# Side-chain replacements in an antibody Fv against plant ATG12B

The surface covered by the binder lay on ATG12B, a ubiquitin-like protein from Streptophyta. It comprised a strand and a neighbouring helix, each bearing a phenylalanine, bordered by loops that presented lysine, glutamine, aspartate and histidine. All structures and outcomes here were computed predictions, and no binding was measured.

Target sequence: MATESPNSVQKIVVHLRATGGAPILKQSKFKVSGSDKFANVIDFLRRQLHSDSLFVYVNSAFSPNPDESVIDLYNNFGFDGKLVVNYACSMAWG

Starting Fv: VH: EVQLVESGGGLVQPGGSLRLSCAASGFTINKYDMHWVRQAPGKGLEWVASIYAYYEYTSYADSVKGRFTISADTSKNTAYLQMNSLRAEDTAVYYCARDTGTALDYWGQGTLVTVSS VL: DIQMTQSPSSLSASVGDRVTITCRASQSIKNILAWYQQKPGKAPKLLIYSASSLQSGVPSRFSGSRSGTDFTLTISSLQPEDFATYYCQQHYRSPYTFGQGTKVEIK

Here is the predicted structure of the unmutated complex.
Amino acid sequence: MATESPNSVQKIVVHLRATGGAPILKQSKFKVSGSDKFANVIDFLRRQLHSDSLFVYVNSAFSPNPDESVIDLYNNFGFDGKLVVNYACSMAWG
Amino acid sequence: EVQLVESGGGLVQPGGSLRLSCAASGFTINKYDMHWVRQAPGKGLEWVASIYAYYEYTSYADSVKGRFTISADTSKNTAYLQMNSLRAEDTAVYYCARDTGTALDYWGQGTLVTVSS
Amino acid sequence: DIQMTQSPSSLSASVGDRVTITCRASQSIKNILAWYQQKPGKAPKLLIYSASSLQSGVPSRFSGSRSGTDFTLTISSLQPEDFATYYCQQHYRSPYTFGQGTKVEIK
């Protein structure tokens, strides 16, 4: 993995997608350092949405571990420099 | 001690441009949302724009969208408001403020922008 | 966009009076509402955040409450230094709109 030097930081475009009737943020795309933990994106979303109940997932149902790096998520689920992140503020589970 | 100091206000003709600065001390702007709020003479407060510098995540009031650009230089711990295509209705005192996530807890003293022919 | 309707636009009161100011949001903002005090020639000062939480250094005669989309700022016993203009602001969604303000004047 040639991009893991401490002085080389790949930026990943995160593209937010509101689901489950969640509010649509006016800016849905932004650049995140690949070295960031996914928890940082989750914390940003919580702050923007003012929601204690926040569910964040890639694909249709996979909720990433918050400690996973954004670059690792991009490598597994991303395409064309972009990682699509779905969010919902209310999800009824059982 | 948290401080915010605005500068760059002045007299400008309609259609002109001006850049405001908000120099921060006592905290790192990279970790907070920063806002511009304006107040026309004798009028109430109007929110203008905000930025989360770390993601360059910005928001604008409709009245300024396309004309104003909020930005930050984290190496100078300073936020900026680039104001283009200025109109008479942009005449106001411009405040910068720090966002705690639920409110604006520290404000600068403001800088006056006057747009007049 | 969320509109904040603040009332009254002005009021006259005496030292020692109980003063209430209201704001109504055009849609739910949960409790994400702030109250500010502004004196002439000065920047606004945060009084209340999250509808009812008192900012550090603010006197306990100030309090805030919420009922649905209706929010109230109360000054339990008005002091001479409280004659000012008061603003609410929703901080729930951009654009983060303010109420029109309430000027509290000496009677």

Numbering is sequential along each chain rather than by an antibody convention. Binder residues are marked HC (heavy chain) or LC (light chain), and unmarked residues belong to the target. Each step altered the template, meaning the best design so far, and was compared with it.

At the outset, HC CDR-H2 lay across Phe30, Val32 and Phe44, reaching Gln27 and Asp36. LC CDR-L1 and CDR-L3 gathered around Pro23, Leu49 and His50.

## Step 1: HC Y57Q

Variant HC Y57Q was predicted to lower affinity sharply. HC Tyr57, in CDR-H2, had packed against Gln27, Phe30 and Phe44 and hydrogen-bonded to the Gln27 backbone. With glutamine, no reliable binding pose emerged. An amide can form hydrogen bonds, but probably could not replace a ring lying against two phenylalanines.

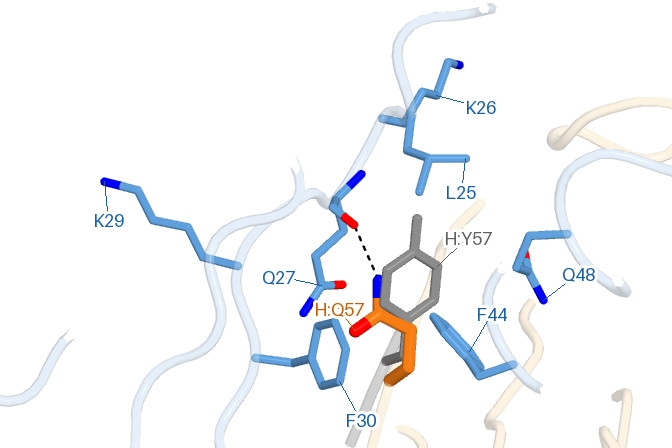
HC Y57Q near Gln27, Phe30 and Phe44, with the old side chain gray, the new one orange and target residues blue. Dashes in these pictures mark polar contacts in a single prediction; the text follows the consensus of the predictions, so the two can differ.

## Step 2: LC K30I

LC K30I brought essentially no change in predicted binding, and the template stayed. In CDR-L1, LC Lys30 had hydrogen-bonded to the His50 backbone, whereas the nonpolar isoleucine only grazed that residue. HC Tyr55 gained a hydrogen bond to Asp36. The lysine's bond appeared dispensable, as exposed hydrogen bonds often are because water competes for them.

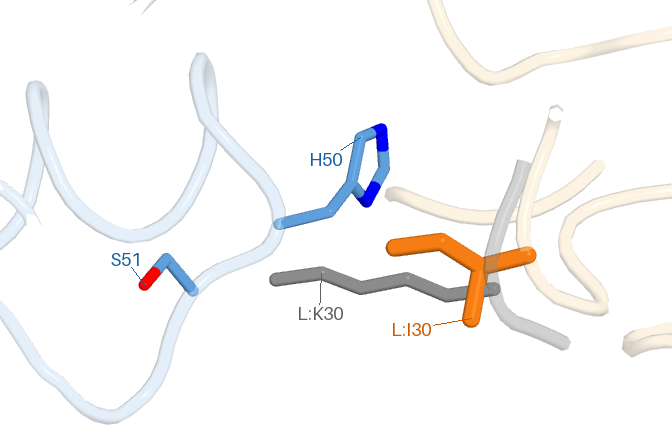
LC K30I beside His50 and Ser51.

## Step 3: HC D33H + LC I32A

The pair HC D33H + LC I32A underperformed the template in the prediction. HC Asp33, in CDR-H1, had lightly touched Arg47 and Gln48, while LC Ile32, in CDR-L1, had packed against His50. The variant could not be placed confidently on the target. Either the bulkier histidine or the loss of packing with alanine could have been responsible.

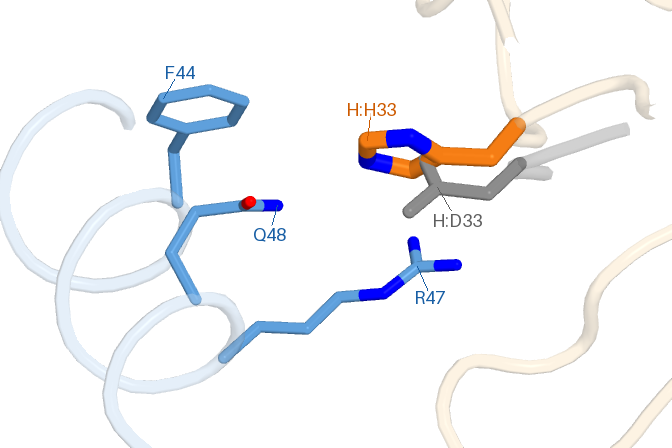
HC D33H near Phe44, Arg47 and Gln48.

## Step 4: LC S94I

Following LC S94I, the binder was predicted to bind about as strongly as before, and the template was retained. LC Ser94, in CDR-L3, had only brushed Lys26. Isoleucine packed against that lysine, but the salt bridge from framework LC Asp1 to Lys26 disappeared, so gain and loss may have cancelled.

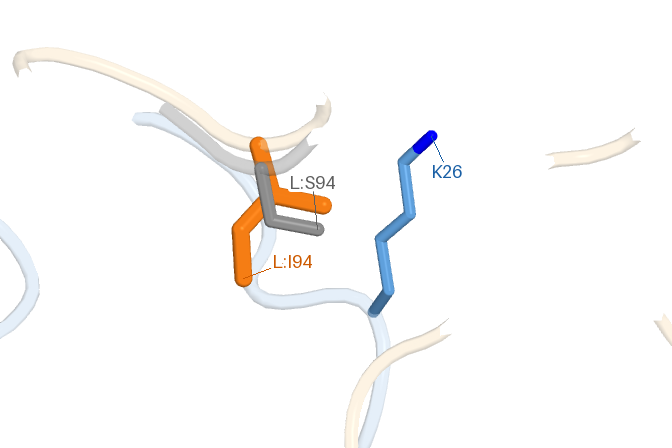
LC S94I beside Lys26.

## Step 5: LC I32E

Under LC I32E, the modelled interface became weaker. Glutamate preserved the isoleucine's packing against His50 and added a hydrogen bond to it, while HC Tyr55 gained one to Asp36. These contacts did not explain the decline. One possibility was that stripping water from a carboxylate cost more than the new bond repaid.

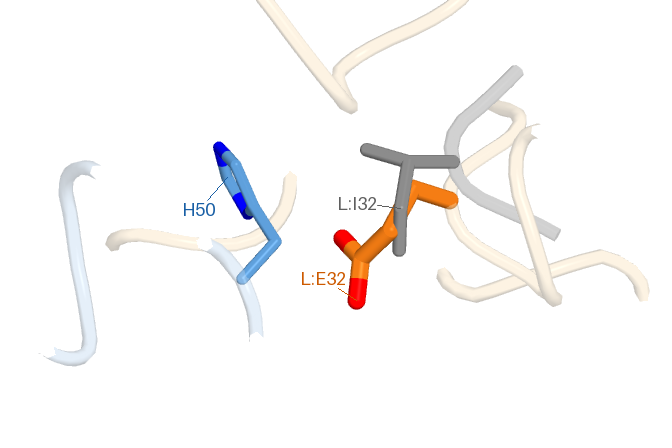
LC I32E beside His50.

## Step 6: LC H91N

For LC H91N, binding was expected to hold, and the template stood. This CDR-L3 residue hydrogen-bonded to His50 through its own backbone, which asparagine could do as well as histidine. Elsewhere, the HC Asp99 backbone gained a bond to Arg47 and HC Lys65 no longer sat near the like-charged Lys26, without net benefit.

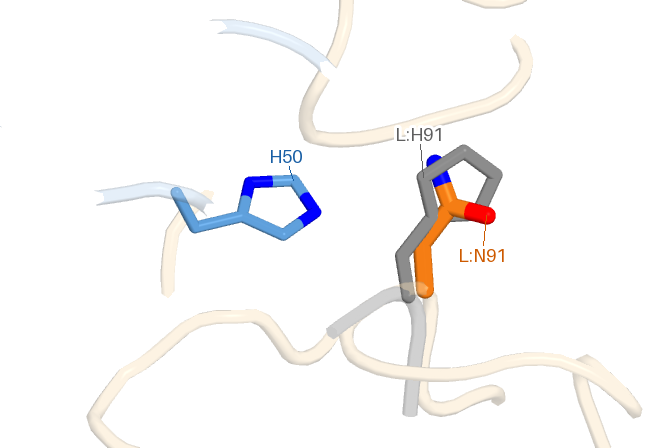
LC H91N beside His50.

## Step 7: HC D33Q + HC Y57H

Variant HC D33Q + HC Y57H was predicted to preserve affinity and was not carried forward. HC Gln33 turned a marginal contact into a hydrogen bond with Gln48. HC His57 kept the tyrosine's bond to the Gln27 backbone and its packing on Gln27, Phe30 and Phe44, suggesting that another flat ring could serve.

HC Tyr55 and HC Glu56 also engaged Lys31, and HC Glu56 paired with Lys11, while LC Arg93 lost its packing on Leu49. The neutral total could have concealed opposing effects.

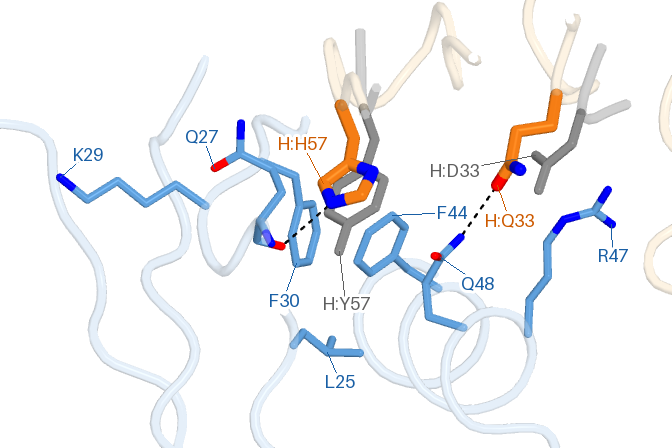
HC D33Q + HC Y57H near Gln27, Phe30, Phe44, Arg47 and Gln48.

## Step 8: HC Y54D

HC Y54D left predicted binding much the same, so the template remained. HC Tyr54, in CDR-H2, had packed against Asp36 and hydrogen-bonded to it. The short aspartate gave up both interactions and merely skimmed Lys11 and Lys31. The tyrosine's contacts therefore seemed inessential.

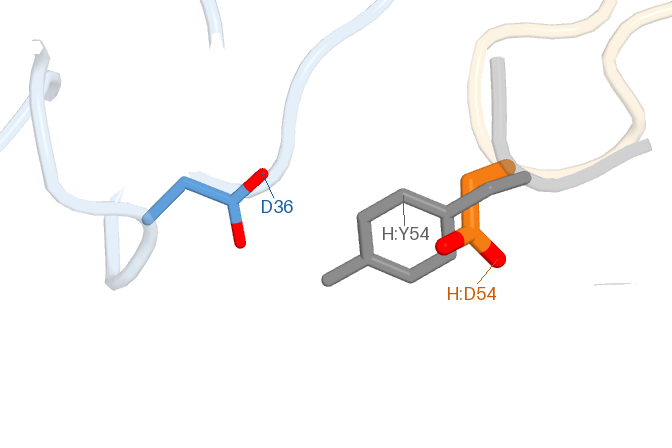
HC Y54D beside Asp36.

## Step 9: HC T58F + HC S59N

The pair HC T58F + HC S59N outperformed the template in the prediction and took its place. HC Phe58 kept the threonine's backbone hydrogen bond to Gln27, and HC Asn59 lightly touched Lys26 and Gln27, where serine had made no lasting contact.

The clearer changes lay nearby in CDR-H2. HC Tyr55 formed a backbone-to-backbone bond with Lys31, and HC Glu56 packed against that lysine and formed a salt bridge with it. HC Lys65 also ceased to lie near Lys26. The loop may have settled better against the strand, though neither replacement could be credited alone.

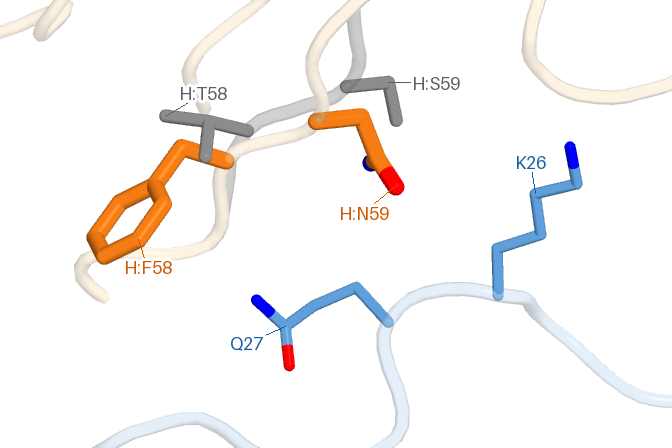
HC T58F + HC S59N near Lys26 and Gln27.

## Step 10: LC S94Q

Following LC S94Q, the binder was predicted to bind more strongly, and this became the template. Glutamine retained the serine's faint contact with Lys26 and extended to Gln48, while HC Glu56 gained a salt bridge to Lys11. A long, neutral polar side chain may have suited this polar edge better than isoleucine, but its light contacts hardly explained the gain.

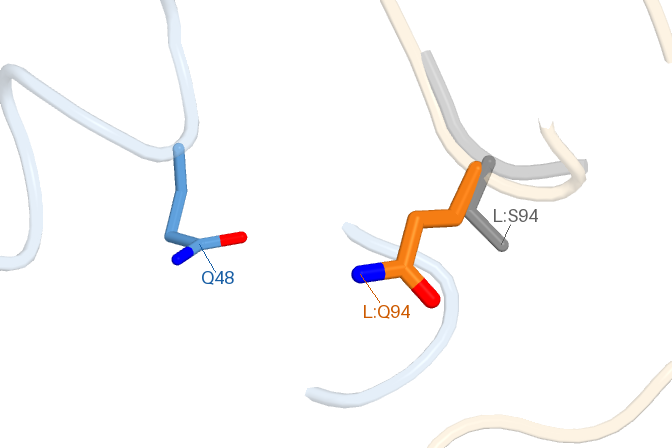
LC S94Q beside Gln48.

## Step 11: HC Y54R + HC Y57L

Under HC Y54R + HC Y57L, the modelled interface became far weaker. HC Tyr54 had engaged Asp36, and HC Tyr57 by now packed against Gln27, Lys29, Phe30, Phe44 and Gln48. No dependable pose remained, although arginine might in principle have paired with Asp36. Earlier steps made the loss of the ring at HC 57 the likelier cause, without isolating it.

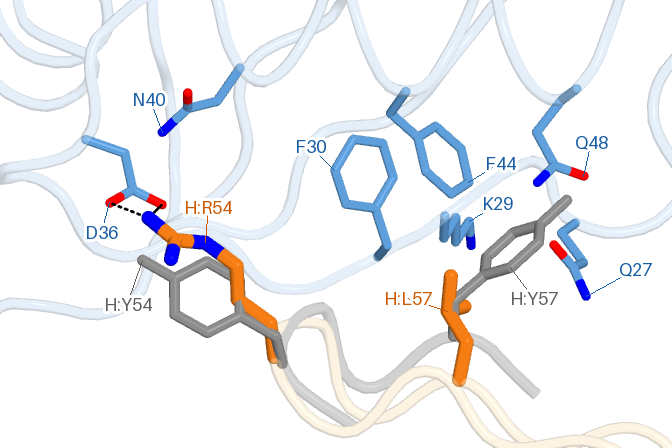
HC Y54R + HC Y57L near Gln27, Phe30, Asp36 and Phe44.

## Step 12: HC Y57R

For HC Y57R, binding was expected to fall steeply. The tyrosine's broad packing and its bond to the Gln27 backbone gave way to a complex with no convincing arrangement. Arginine has a planar tip, but its flexibility and charge probably suited the phenylalanine patch poorly. Of the replacements at HC 57, only the aromatic histidine had kept the pose.

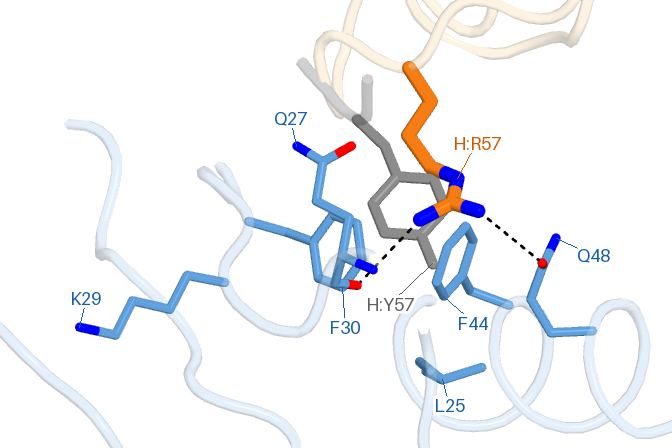
HC Y57R near Gln27, Lys29, Phe30, Phe44 and Gln48.

## Step 13: HC F58Q

Variant HC F58Q was predicted to lower affinity. The backbone bond to Gln27 survived, and new contacts appeared: HC Asp33 bonded to Gln48, HC Asn59 bonded to the Gln27 backbone, and HC Tyr52 packed against Arg47. However, HC Glu56 lost its salt bridge to Lys11. Phenylalanine thus seemed to help indirectly, perhaps by supporting the loop's shape.

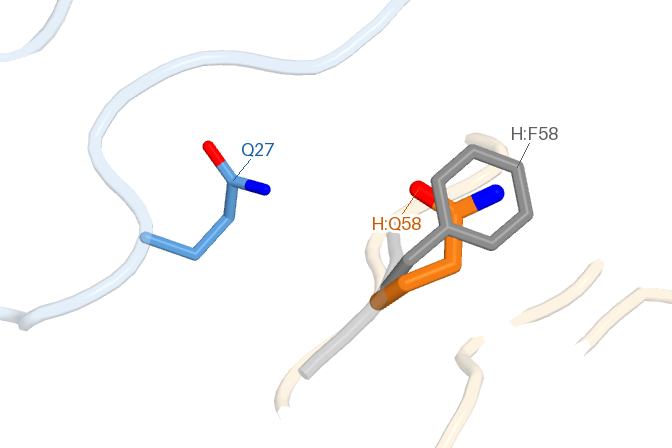
HC F58Q beside Gln27.

## Step 14: HC D33Q

HC D33Q alone was a predicted improvement and became the template. HC Asp33 had by then formed a salt bridge with Arg47, whereas glutamine made only glancing contact with Gln48. The contacts did not account for the gain, though a neutral amide may have been cheaper to bury than a carboxylate. In step 7, on an earlier template and alongside HC Y57H, this replacement had brought no net advantage.

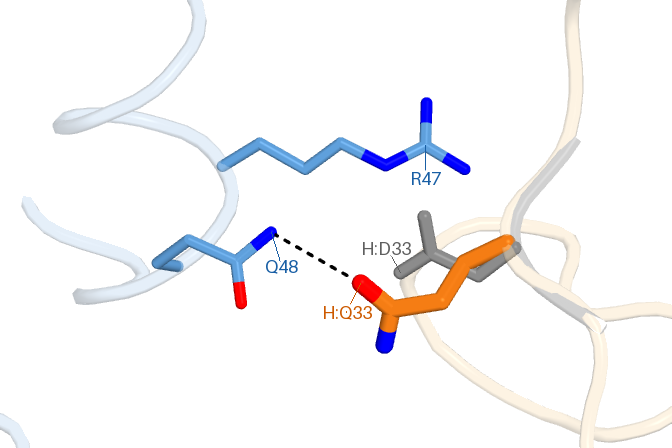
HC D33Q beside Arg47 and Gln48.

## Step 15: HC Y55L

HC Y55L fell short of the template in the prediction. HC Tyr55 had covered Phe30, Val32 and Phe44. Leucine kept both phenylalanine contacts and the backbone bond with Lys31 but lost Val32, and HC Tyr57 lost its packing on Gln48. The smaller side chain apparently covered the hydrophobic patch less completely.

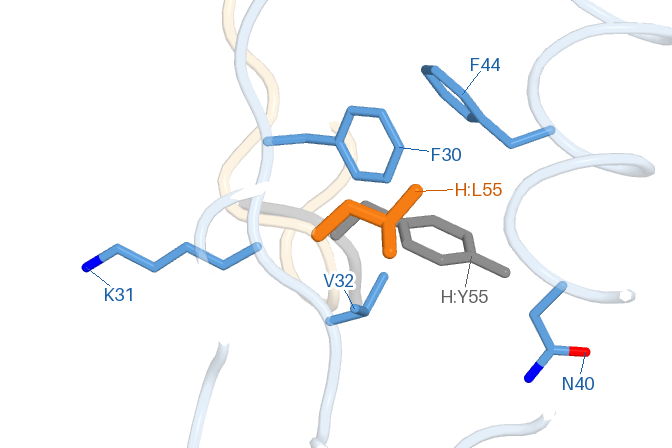
HC Y55L near Phe30, Lys31, Val32 and Phe44.

## Step 16: LC K30I + LC R93L

Following LC K30I + LC R93L, predicted binding was about as strong as before, and the template stayed. LC Ile30 again gave up the bond to the His50 backbone. In CDR-L3, LC Leu93 kept the arginine's packing on Pro23 but lost both packing and hydrogen bonding with Leu49. A new bond from the LC Tyr92 backbone to His50 may have compensated.

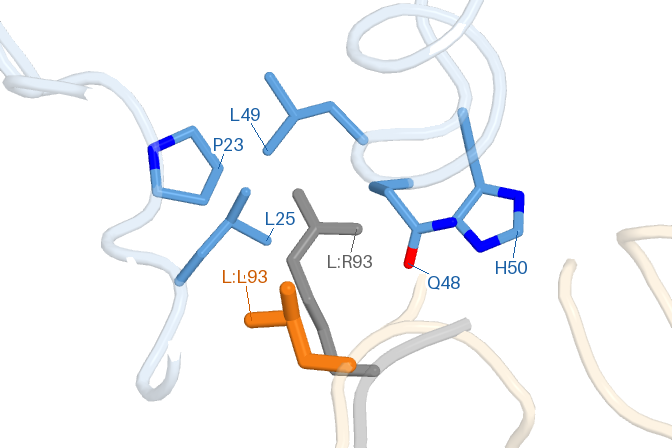
LC R93L near Pro23, Leu49 and His50.

## Step 17: LC Y96E

Under LC Y96E, the modelled interface became neither stronger nor weaker, and the replacement was dropped. LC Tyr96, in CDR-L3, had only just reached Gln48, and glutamate made no persistent target contact. So marginal a position probably had little to lose.

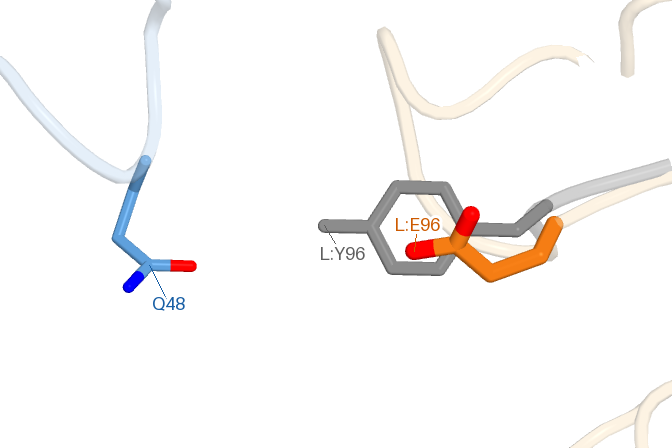
LC Y96E beside Gln48.

## Step 18: HC Q33N + HC Y54E

For HC Q33N + HC Y54E, binding was expected to fall sharply. HC Asn33 retained a slight contact with Gln48, but HC Glu54 exchanged the tyrosine's hydrogen bond to Asp36 for a close approach of two negative charges. Repulsion was a plausible cause, since the shorter, tolerated aspartate of step 8 had made no such approach. A contribution from HC Q33N could not be excluded.

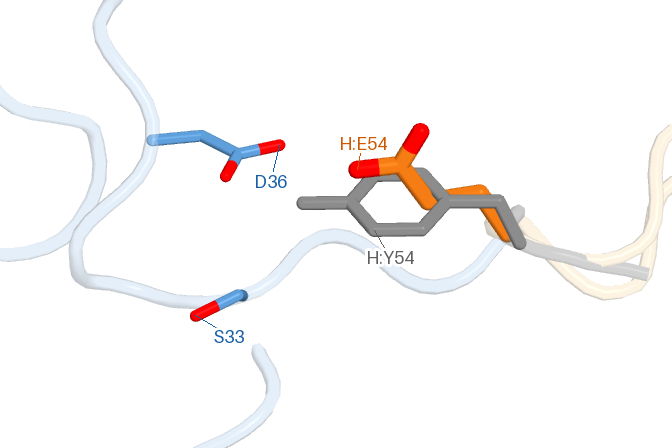
HC Y54E near Ser33 and Asp36.

## The final design

The best design came from step 14 and carried HC D33Q + HC T58F + HC S59N + LC S94Q. It was predicted to bind far better than the starting Fv, with a confidently modelled interface.

Final Fv: VH: EVQLVESGGGLVQPGGSLRLSCAASGFTINKYQMHWVRQAPGKGLEWVASIYAYYEYFNYADSVKGRFTISADTSKNTAYLQMNSLRAEDTAVYYCARDTGTALDYWGQGTLVTVSS VL: DIQMTQSPSSLSASVGDRVTITCRASQSIKNILAWYQQKPGKAPKLLIYSASSLQSGVPSRFSGSRSGTDFTLTISSLQPEDFATYYCQQHYRQPYTFGQGTKVEIK

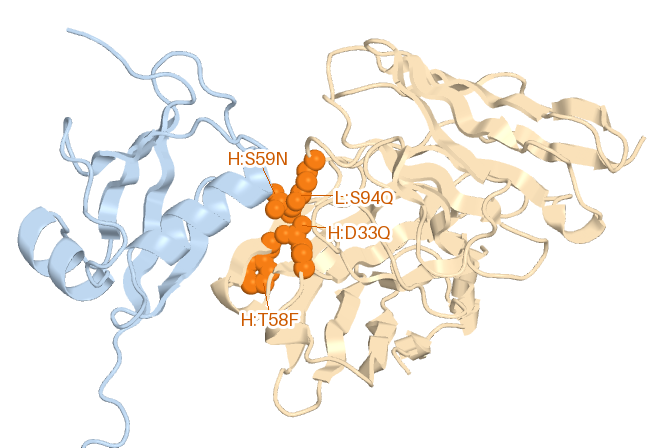
The final complex, with the target pale blue, the binder pale orange and side chains differing from the start as orange spheres.

## What the target asked of a binder

The predictions favored aromatic coverage of Phe30, Val32 and Phe44, with tyrosines at HC 55 and HC 57 alongside the unvaried HC Tyr52. Around this core, the best design placed HC Glu56 against Lys11 and Lys31, and kept phenylalanine at HC 58 together with asparagine at HC 59. Neutral glutamines were favored at HC 33 and LC 94, near Gln48. At His50, isoleucine was the preferred choice among those tried at LC 32, while LC 30, 91, 93 and 96 tolerated change.

The predictions argued against nonaromatic residues at HC 57, leucine at HC 55, glutamine at HC 58, glutamate at LC 32 and, less certainly, an acid at HC 54 long enough to reach Asp36. An added hydrogen bond or salt bridge was not by itself a dependable guide to stronger predicted binding.